Engineer: The target is a PTS EIIB type-3 domain-containing protein from Microbacterium sp.: MRILVICGAGASSTFVAQRLRSAAAASGVHVEVAAGTEDTLAGITEPVDIVLVGPHLESEFQRIRTVASAHESIAVLLPPDAFEDRDGSRILQLATAARAASVTE

The starting nanobody, numbered sequentially along its chain, is: QVQLQESGGGLVQAGGSLRLSCVASGRDFSDDIMVWFRQAPGKERKFVAAILRTETLYAESVKGRFTISRDNAKNTVHLQMNSLKPEDTAVYYCHSEDLRRYPHYWGKGTQVTVSS

A model of the two together, with the target as the first chain:
């Protein structure tokens, strides 16, 4: 599963990406995680399954979702308390559930 | 008014060390992500290191050489840079990110030049 995490400048997404990698390793789940910004999303050249969107980008989420759909990617807005998830397990579950829902459609 | 001010840049020979500081003012930054980015001439701004409370992350190119730390009593974040290489030459920017909302803040940058 390929995940792109985006935020305004890329620093918040870097912490989320690291937590996701740690949670995946602990659970035996294979993920490839990149961190970036909205510009990273616009310029992707490889398939991305899930785009995780930082909570501070809520007002931009519908536009981000449209761009993600053009790349056949599923956008998920992270909840406002996403950074309380220190081991990344809840964020990983959000990504996994979103991927599973799209496959059953 | 929120301000971030970097200091500690300069000219140093390869293999040398520098310690950068960033003083934040205008509010308490203890719960922010504090970040160092760098930008070499003609290149995009790149992530160097970040600290959230006690958790740290580093770009692969600086792991083992650079250490980020923070002193919340002084609202200050530091970047200790050891074993410097010419490729570390850049303007180093301090950046803060509130976990839930904008605005996020940038310093004006401090020049680091590593000569061979």
């Amino acid at each position: 599963m390929r995940i792109l995490v985006i935020c305004g400048a890329g620093a918040s997404s870097t912490f989320v990406a690291q937590r996701l990698r740690s949670a995946a390793a602990a659970s035996g789940v294979h993920v490839e995680v990149a961190a970036g910004t909205e510009d990273t999303l616009a310029g992707i050249t490889e398939p991305v399954d899930i785009v995780l969107v930082g909570p501070h980008l809520e007002s931009e989420f519908q536009r981000i979702r449209t761009v993600a759909s053009a790349h056949e990617s599923i956008a998920v807005l992270l909840p406002p308390d996403a950074f309380e998830d220190r081991d990344g397990s809840r964020i990983l579950q959000l990504a996994t559930a979103a991927r599973a829902a799209s496959v059953t459609e | 008014q929120v301000q971030l001010q970097e200091s500690g840049g300069g000219l140093v020979q390869a293999g040398g060390s520098l310690r950068l500081s960033c003083v934040a003012s205008g509010r308490d930054f203890s719960d922010d992500i504090m970040v160092w980015f760098r930008q070499a001439p003609g290149k995009e701004r790149k992530f160097v290191a970040a600290i959230l409370r006690t958790e740290t992350l580093y770009a692969e190119s600086v792991k083992g050489r650079f250490t980020i730390s923070r002193d919340n009593a002084k609202n200050t974040v530091h970047l200790q840079m050891n074993s410097l290489k010419p490729e570390d030459t850049a303007v180093y920017y301090c950046h803060s990110e509130d976990l839930r909302r904008y605005p996020h803040y940038w310093g004006k940058g401090t020049q680091v030049t590593v000569s061979s």

Analyst: All structures and binding effects here come from prediction, not laboratory measurement.

Engineer: What do Glu97→Asp and Leu99→Lys do in the binder's CDR3?

Analyst: Predicted binding is weaker. Glu97 hydrogen-bonds to the target's Ser12, and Leu99 rests against its Phe83. Shortening the acid and charging a hydrophobic contact could both hurt, but the variant has no reliable pose to show it.

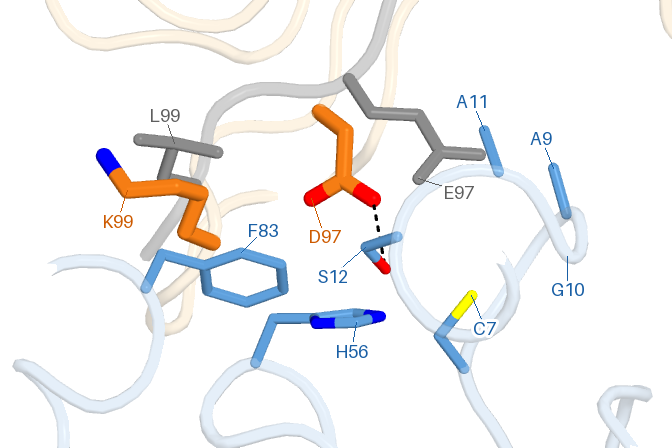
Glu97→Asp and Leu99→Lys near target Ser12 and Phe83, with old side chains gray, new ones orange and target residues blue. Only one of the repeated predictions is pictured each time, with dashes for its possible hydrogen bonds; the text goes by what most predictions agree on, which may be fewer bonds.

Engineer: How about Ile33→Leu in CDR1 with Leu52→Gly in CDR2?

Analyst: That ranks far lower. Both original residues touch the target's Phe15, with Ile33 also reaching Ser12 and Leu52 reaching Phe83. Glycine probably strips away hydrophobic cover, though the variant's placement is uncertain.

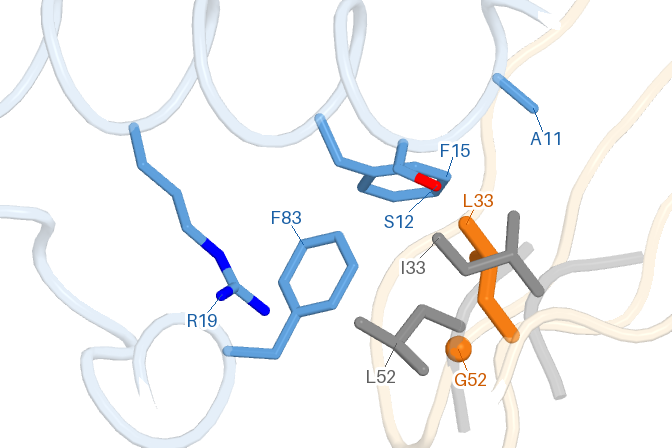
Ile33→Leu and Leu52→Gly beside target Ser12, Phe15 and Phe83.

Engineer: And Leu57→Ile in CDR2 with Glu97→Trp?

Analyst: The pair is expected to reduce affinity sharply, with no dependable pose. Isoleucine alters the shape lying against target Thr14 and Phe15, while tryptophan may be too bulky for glutamate's spot beside target Ala11 and Ser12.

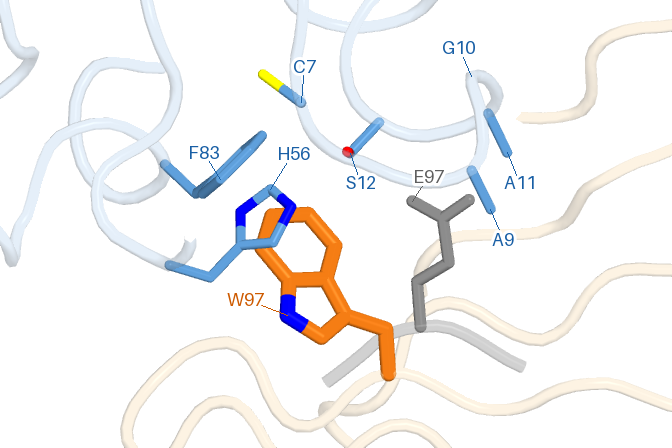
Glu97→Trp near target Ala11 and Ser12.

Engineer: What about Ile33→Phe, Leu52→Ile and Glu55→Gly?

Analyst: They come out behind in the prediction. All three original residues contact target Phe15, and glycine cannot keep Glu55's salt bridge to target Arg19. The new pose is unresolved, and no single substitution can be blamed.

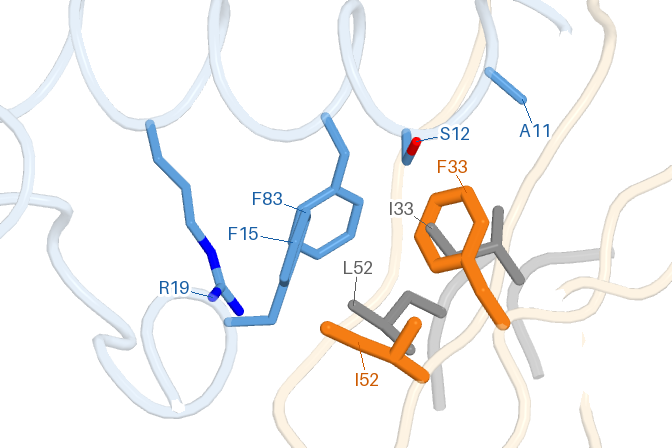
Ile33→Phe and Leu52→Ile around target Phe15 and Phe83.

Engineer: Suppose Leu52→Gly is paired with Arg53→Leu?

Analyst: It underperforms badly in silico, again without a trustworthy pose. Arg53 only grazes target Glu84, so losing leucine's contact with target Phe15 and Phe83 seems the likelier cause.

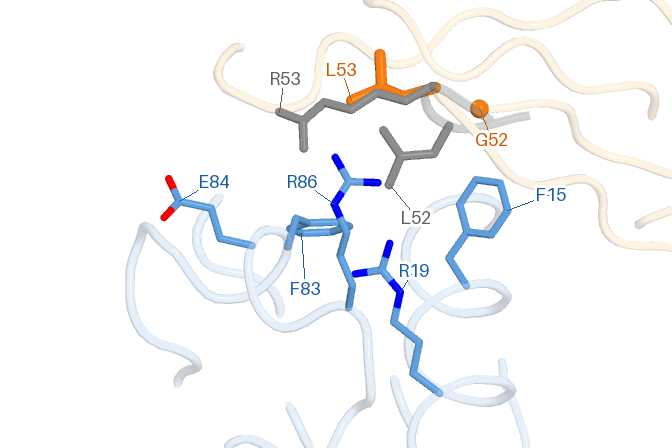
Leu52→Gly and Arg53→Leu near target Phe15, Phe83 and Glu84.

Engineer: What follows from Leu57→Thr with Tyr102→Gly in CDR3?

Analyst: Predicted binding is stronger, and this becomes the template. Threonine keeps leucine's contacts with target Thr14 and Phe15, adds a hydrogen bond to Thr14 and reaches Gln18, where the binder's Thr56 backbone now bonds. A small polar residue seems to suit this helix face. Glycine gives up most of tyrosine's packing on target His56 and Leu57, and binder Glu97 loses its bonds to Ser12. The two substitutions share the credit.

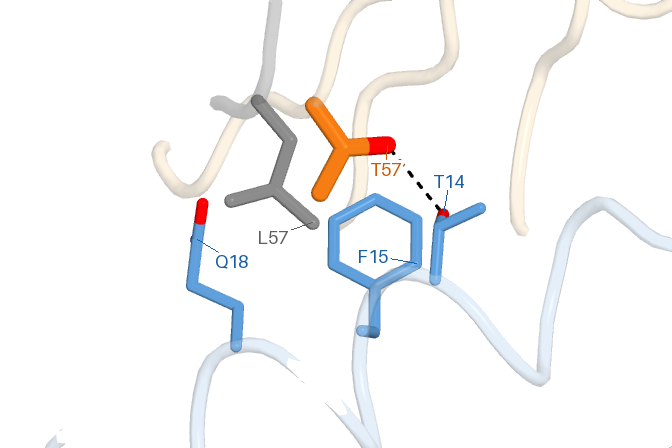
Leu57→Thr beside target Thr14, Phe15 and Gln18.

Engineer: On that template, what do Ile51→Val, Leu52→Arg and Gly102→Lys give?

Analyst: The design ranks much lower. Arginine trades contact with target Phe15 for Phe83 and sits near target Arg19, where the positive charges probably repel. Valine stays peripheral. Lysine meets target His56, but two binder backbone bonds to that histidine disappear.

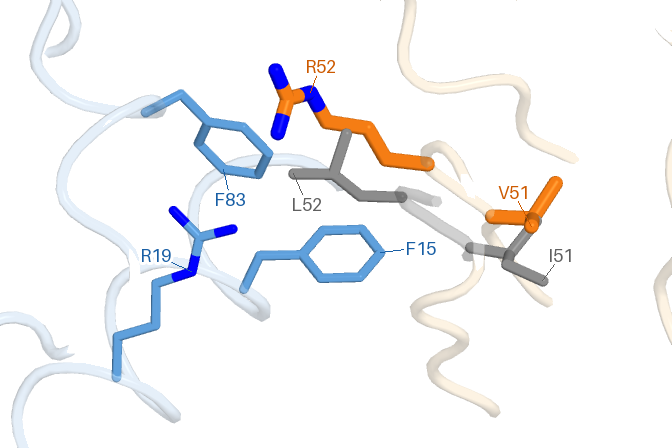
Leu52→Arg and Ile51→Val near target Phe15, Arg19 and Phe83.

Engineer: Next, Val35→Ala in CDR1 with Ile51→Met?

Analyst: This step is expected to enhance affinity, and both substitutions carry forward. Alanine eases away from target Ala11, while methionine, like isoleucine, hardly meets target Phe15. Two backbone bonds to target His56 are lost, so the contacts don't explain the gain.

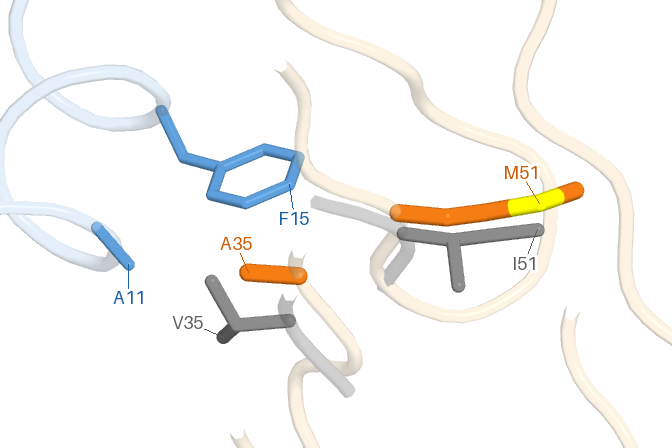
Val35→Ala and Ile51→Met near target Ala11 and Phe15.

Engineer: What if Ala35→Val accompanies Thr56→Ile?

Analyst: Predicted binding weakens. Valine restores packing on target Ala11, but position 56 loses its backbone bond to target Gln18, and binder Glu55 and Thr57 lose their hold on that glutamine too. Isoleucine may unsettle this polar cluster.

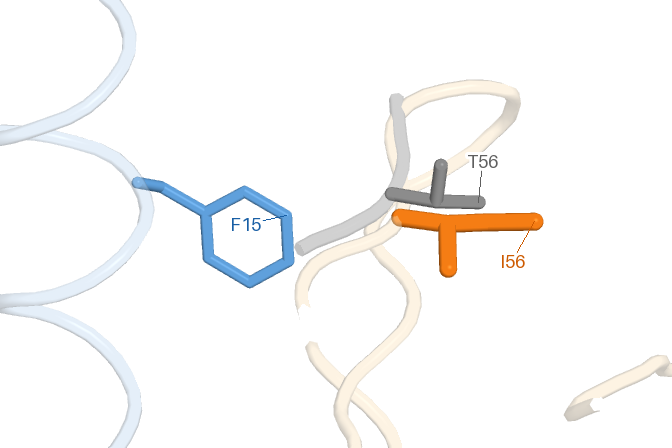
Thr56→Ile near target Phe15.

Engineer: How do Met51→Phe, Leu52→Arg and Arg101→Phe fare?

Analyst: They come out far behind in the prediction. Position 51 remains marginal, and Phe101 gains packing on target Pro55 and His56. Arg52 keeps touching target Phe15 but again approaches Arg19, making repulsion a plausible cause. Binder Glu55 also loses its bond to Gln18.

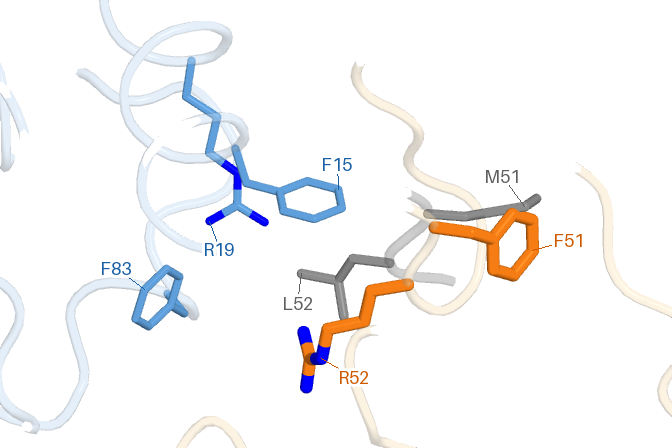
Leu52→Arg and Met51→Phe near target Phe15 and Arg19.

Engineer: And two histidines, Thr57→His and Leu99→His?

Analyst: They rank far lower. His57 retains the packing but not threonine's hydrogen bond to target Thr14. His99 still meets target Phe83 but loses the backbone bond to His56. Similar packing apparently cannot replace those polar links.

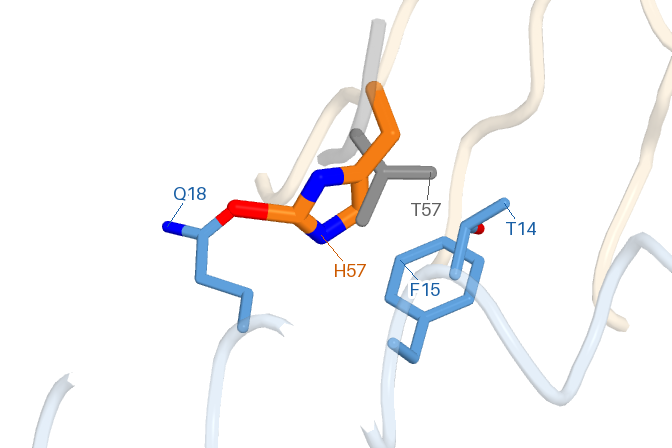
Thr57→His beside target Thr14, Phe15 and Gln18.

Engineer: What happens with Glu55→Leu and Thr57→Phe?

Analyst: Predicted binding is much weaker, and the pose is doubtful. Neither hydrophobic side chain can supply the original bonds, from Glu55 to target Gln18 and Arg19 and from Thr57 to target Thr14.

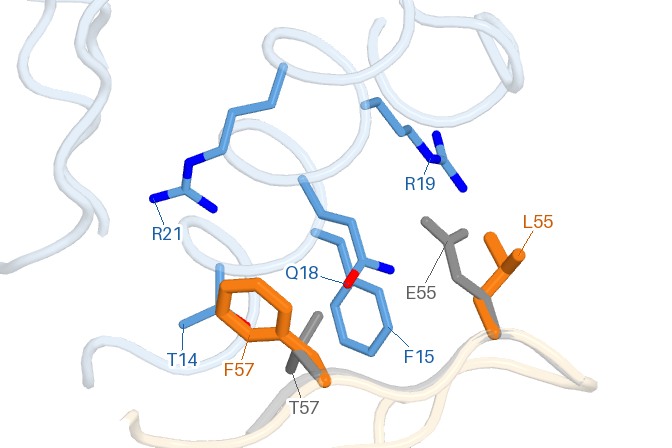
Thr57→Phe and Glu55→Leu, laid onto the template's pose, near target Thr14, Gln18 and Arg19.

Engineer: What about Thr57→Tyr with Leu99→Gly?

Analyst: This underperforms heavily in silico. Tyrosine touches only target Thr14, without the hydrogen bond, and binder residues 55 and 56 lose their bonds to Gln18, suggesting the ring is too large. Glycine gives up the bond to target His56 and most contact with Phe83.

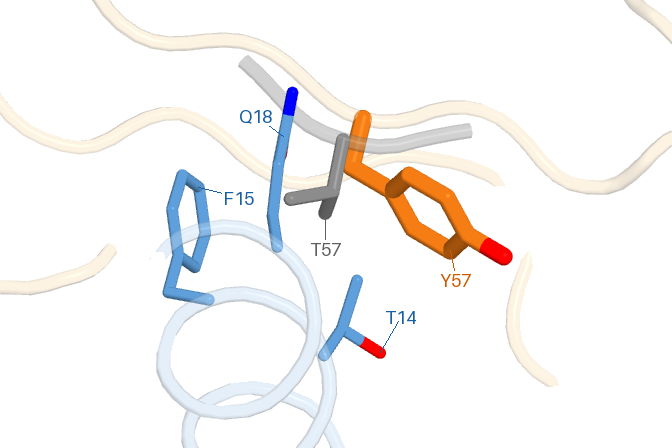
Thr57→Tyr near target Thr14, Phe15 and Gln18.

Engineer: And Leu52→Phe with Thr57→Leu?

Analyst: They are expected to reduce affinity greatly. Phenylalanine adds target Phe83 to its Phe15 contact, but leucine cannot hydrogen-bond to target Thr14. The binder's framework residues Phe37 and Phe47 also lose contact with target Ala9 and Ala11, respectively, so the added bulk may shift the fit.

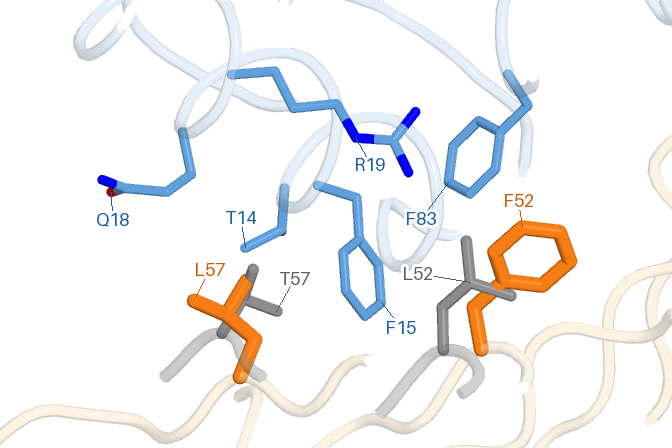
Thr57→Leu and Leu52→Phe near target Thr14, Phe15 and Phe83.

Engineer: What do Glu55→Gln and Thr56→Arg do?

Analyst: The variant ranks lower. Arg56 preserves the backbone bond to target Gln18, and Gln55 hydrogen-bonds to Gln18 and Arg19. The salt bridge is gone, however, suggesting that the charge at 55 matters.

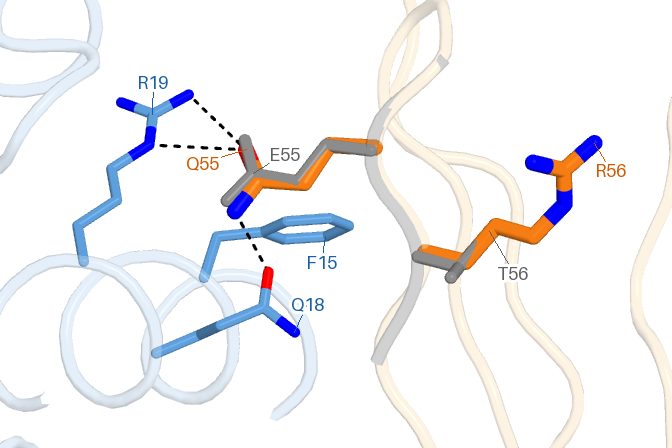
Glu55→Gln and Thr56→Arg beside target Gln18 and Arg19.

Engineer: And Glu55→Gln with Glu97→Asp and Arg100→Asn?

Analyst: Predicted binding is far weaker. Gln55 keeps target Phe15 and Gln18 but loses Arg19 altogether. Asp97 only brushes target Ser12, much as glutamate does, and Asn100 gains packing on target Pro55 and His56. The missing salt bridge is a suspect, though it isn't isolated.

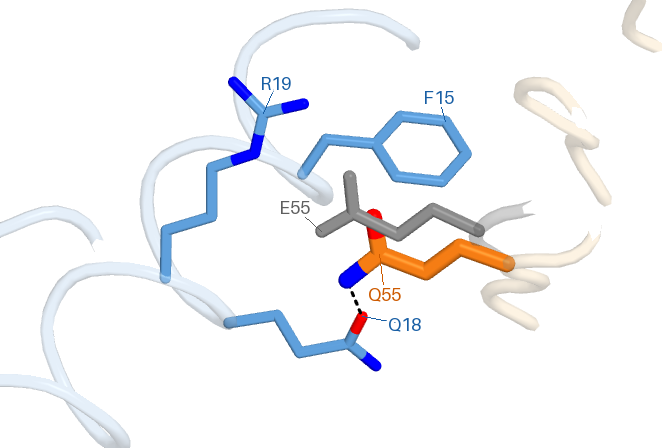
Glu55→Gln near target Phe15, Gln18 and Arg19.

Engineer: What comes of Met51→Ile, Arg101→Ser and Pro103→Gly?

Analyst: They outperform the template in silico and are kept. Positions 51 and 101 still only skim target Phe15 and His56, respectively, and 103 has no lasting contact. Binder Glu97 regains a hydrogen bond to target Ser12, perhaps because CDR3 is more flexible. That bond also returns in lower-ranked variants, so it cannot be the whole explanation.

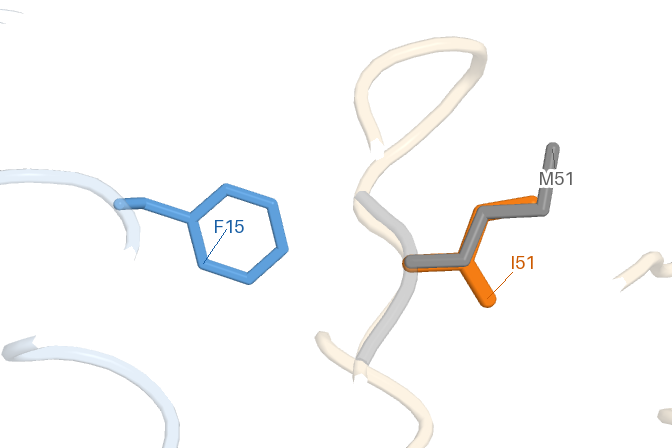
Met51→Ile near target Phe15.

Engineer: Which design ranks highest overall?

Analyst: This last one, which ranks far above the start and has a confidently predicted interface. Its net substitutions are Val35→Ala, Leu57→Thr, Arg101→Ser, Tyr102→Gly and Pro103→Gly, giving: QVQLQESGGGLVQAGGSLRLSCVASGRDFSDDIMAWFRQAPGKERKFVAAILRTETTYAESVKGRFTISRDNAKNTVHLQMNSLKPEDTAVYYCHSEDLRSGGHYWGKGTQVTVSS

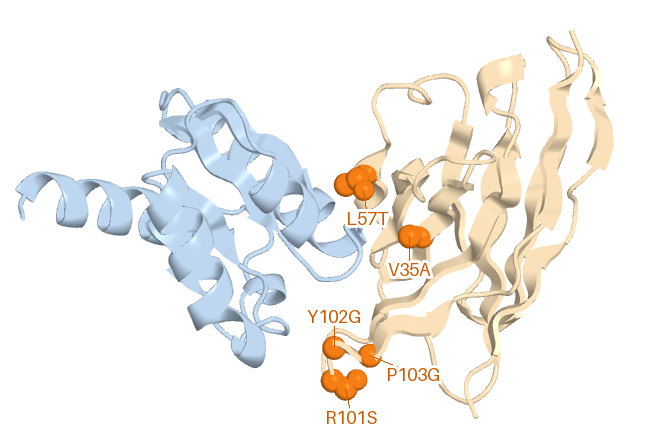
The final complex, with the target pale blue, the binder pale orange and side chains that differ from the start as orange spheres.

Engineer: So what does this target want from a binder?

Analyst: The predictions favor modest hydrophobic side chains around its Phe15, supplied by binder Ile33, Ala50 and Leu52. Beside them, they favor a small hydroxyl-bearing residue at 57 for target Thr14, an acid at 55 for target Arg19 and Gln18, and a backbone bond from 56 to Gln18.

The binder's Phe37 and Phe47 cover target Ala9, Ala11 and Thr14, and its His104 meets Gly8 and Ala9. Binder Glu97 bonds to target Ser12, while Leu99 packs against target Phe83 and bonds through its backbone to His56. Small residues at binder positions 35 and 101 to 103 accompany the predicted gains.

The predictions disfavor bulk at 57, removing the charge at 55, and replacing Leu52, particularly with glycine or with an arginine near the target's Arg19. Since every step combines substitutions, these preferences remain inferences.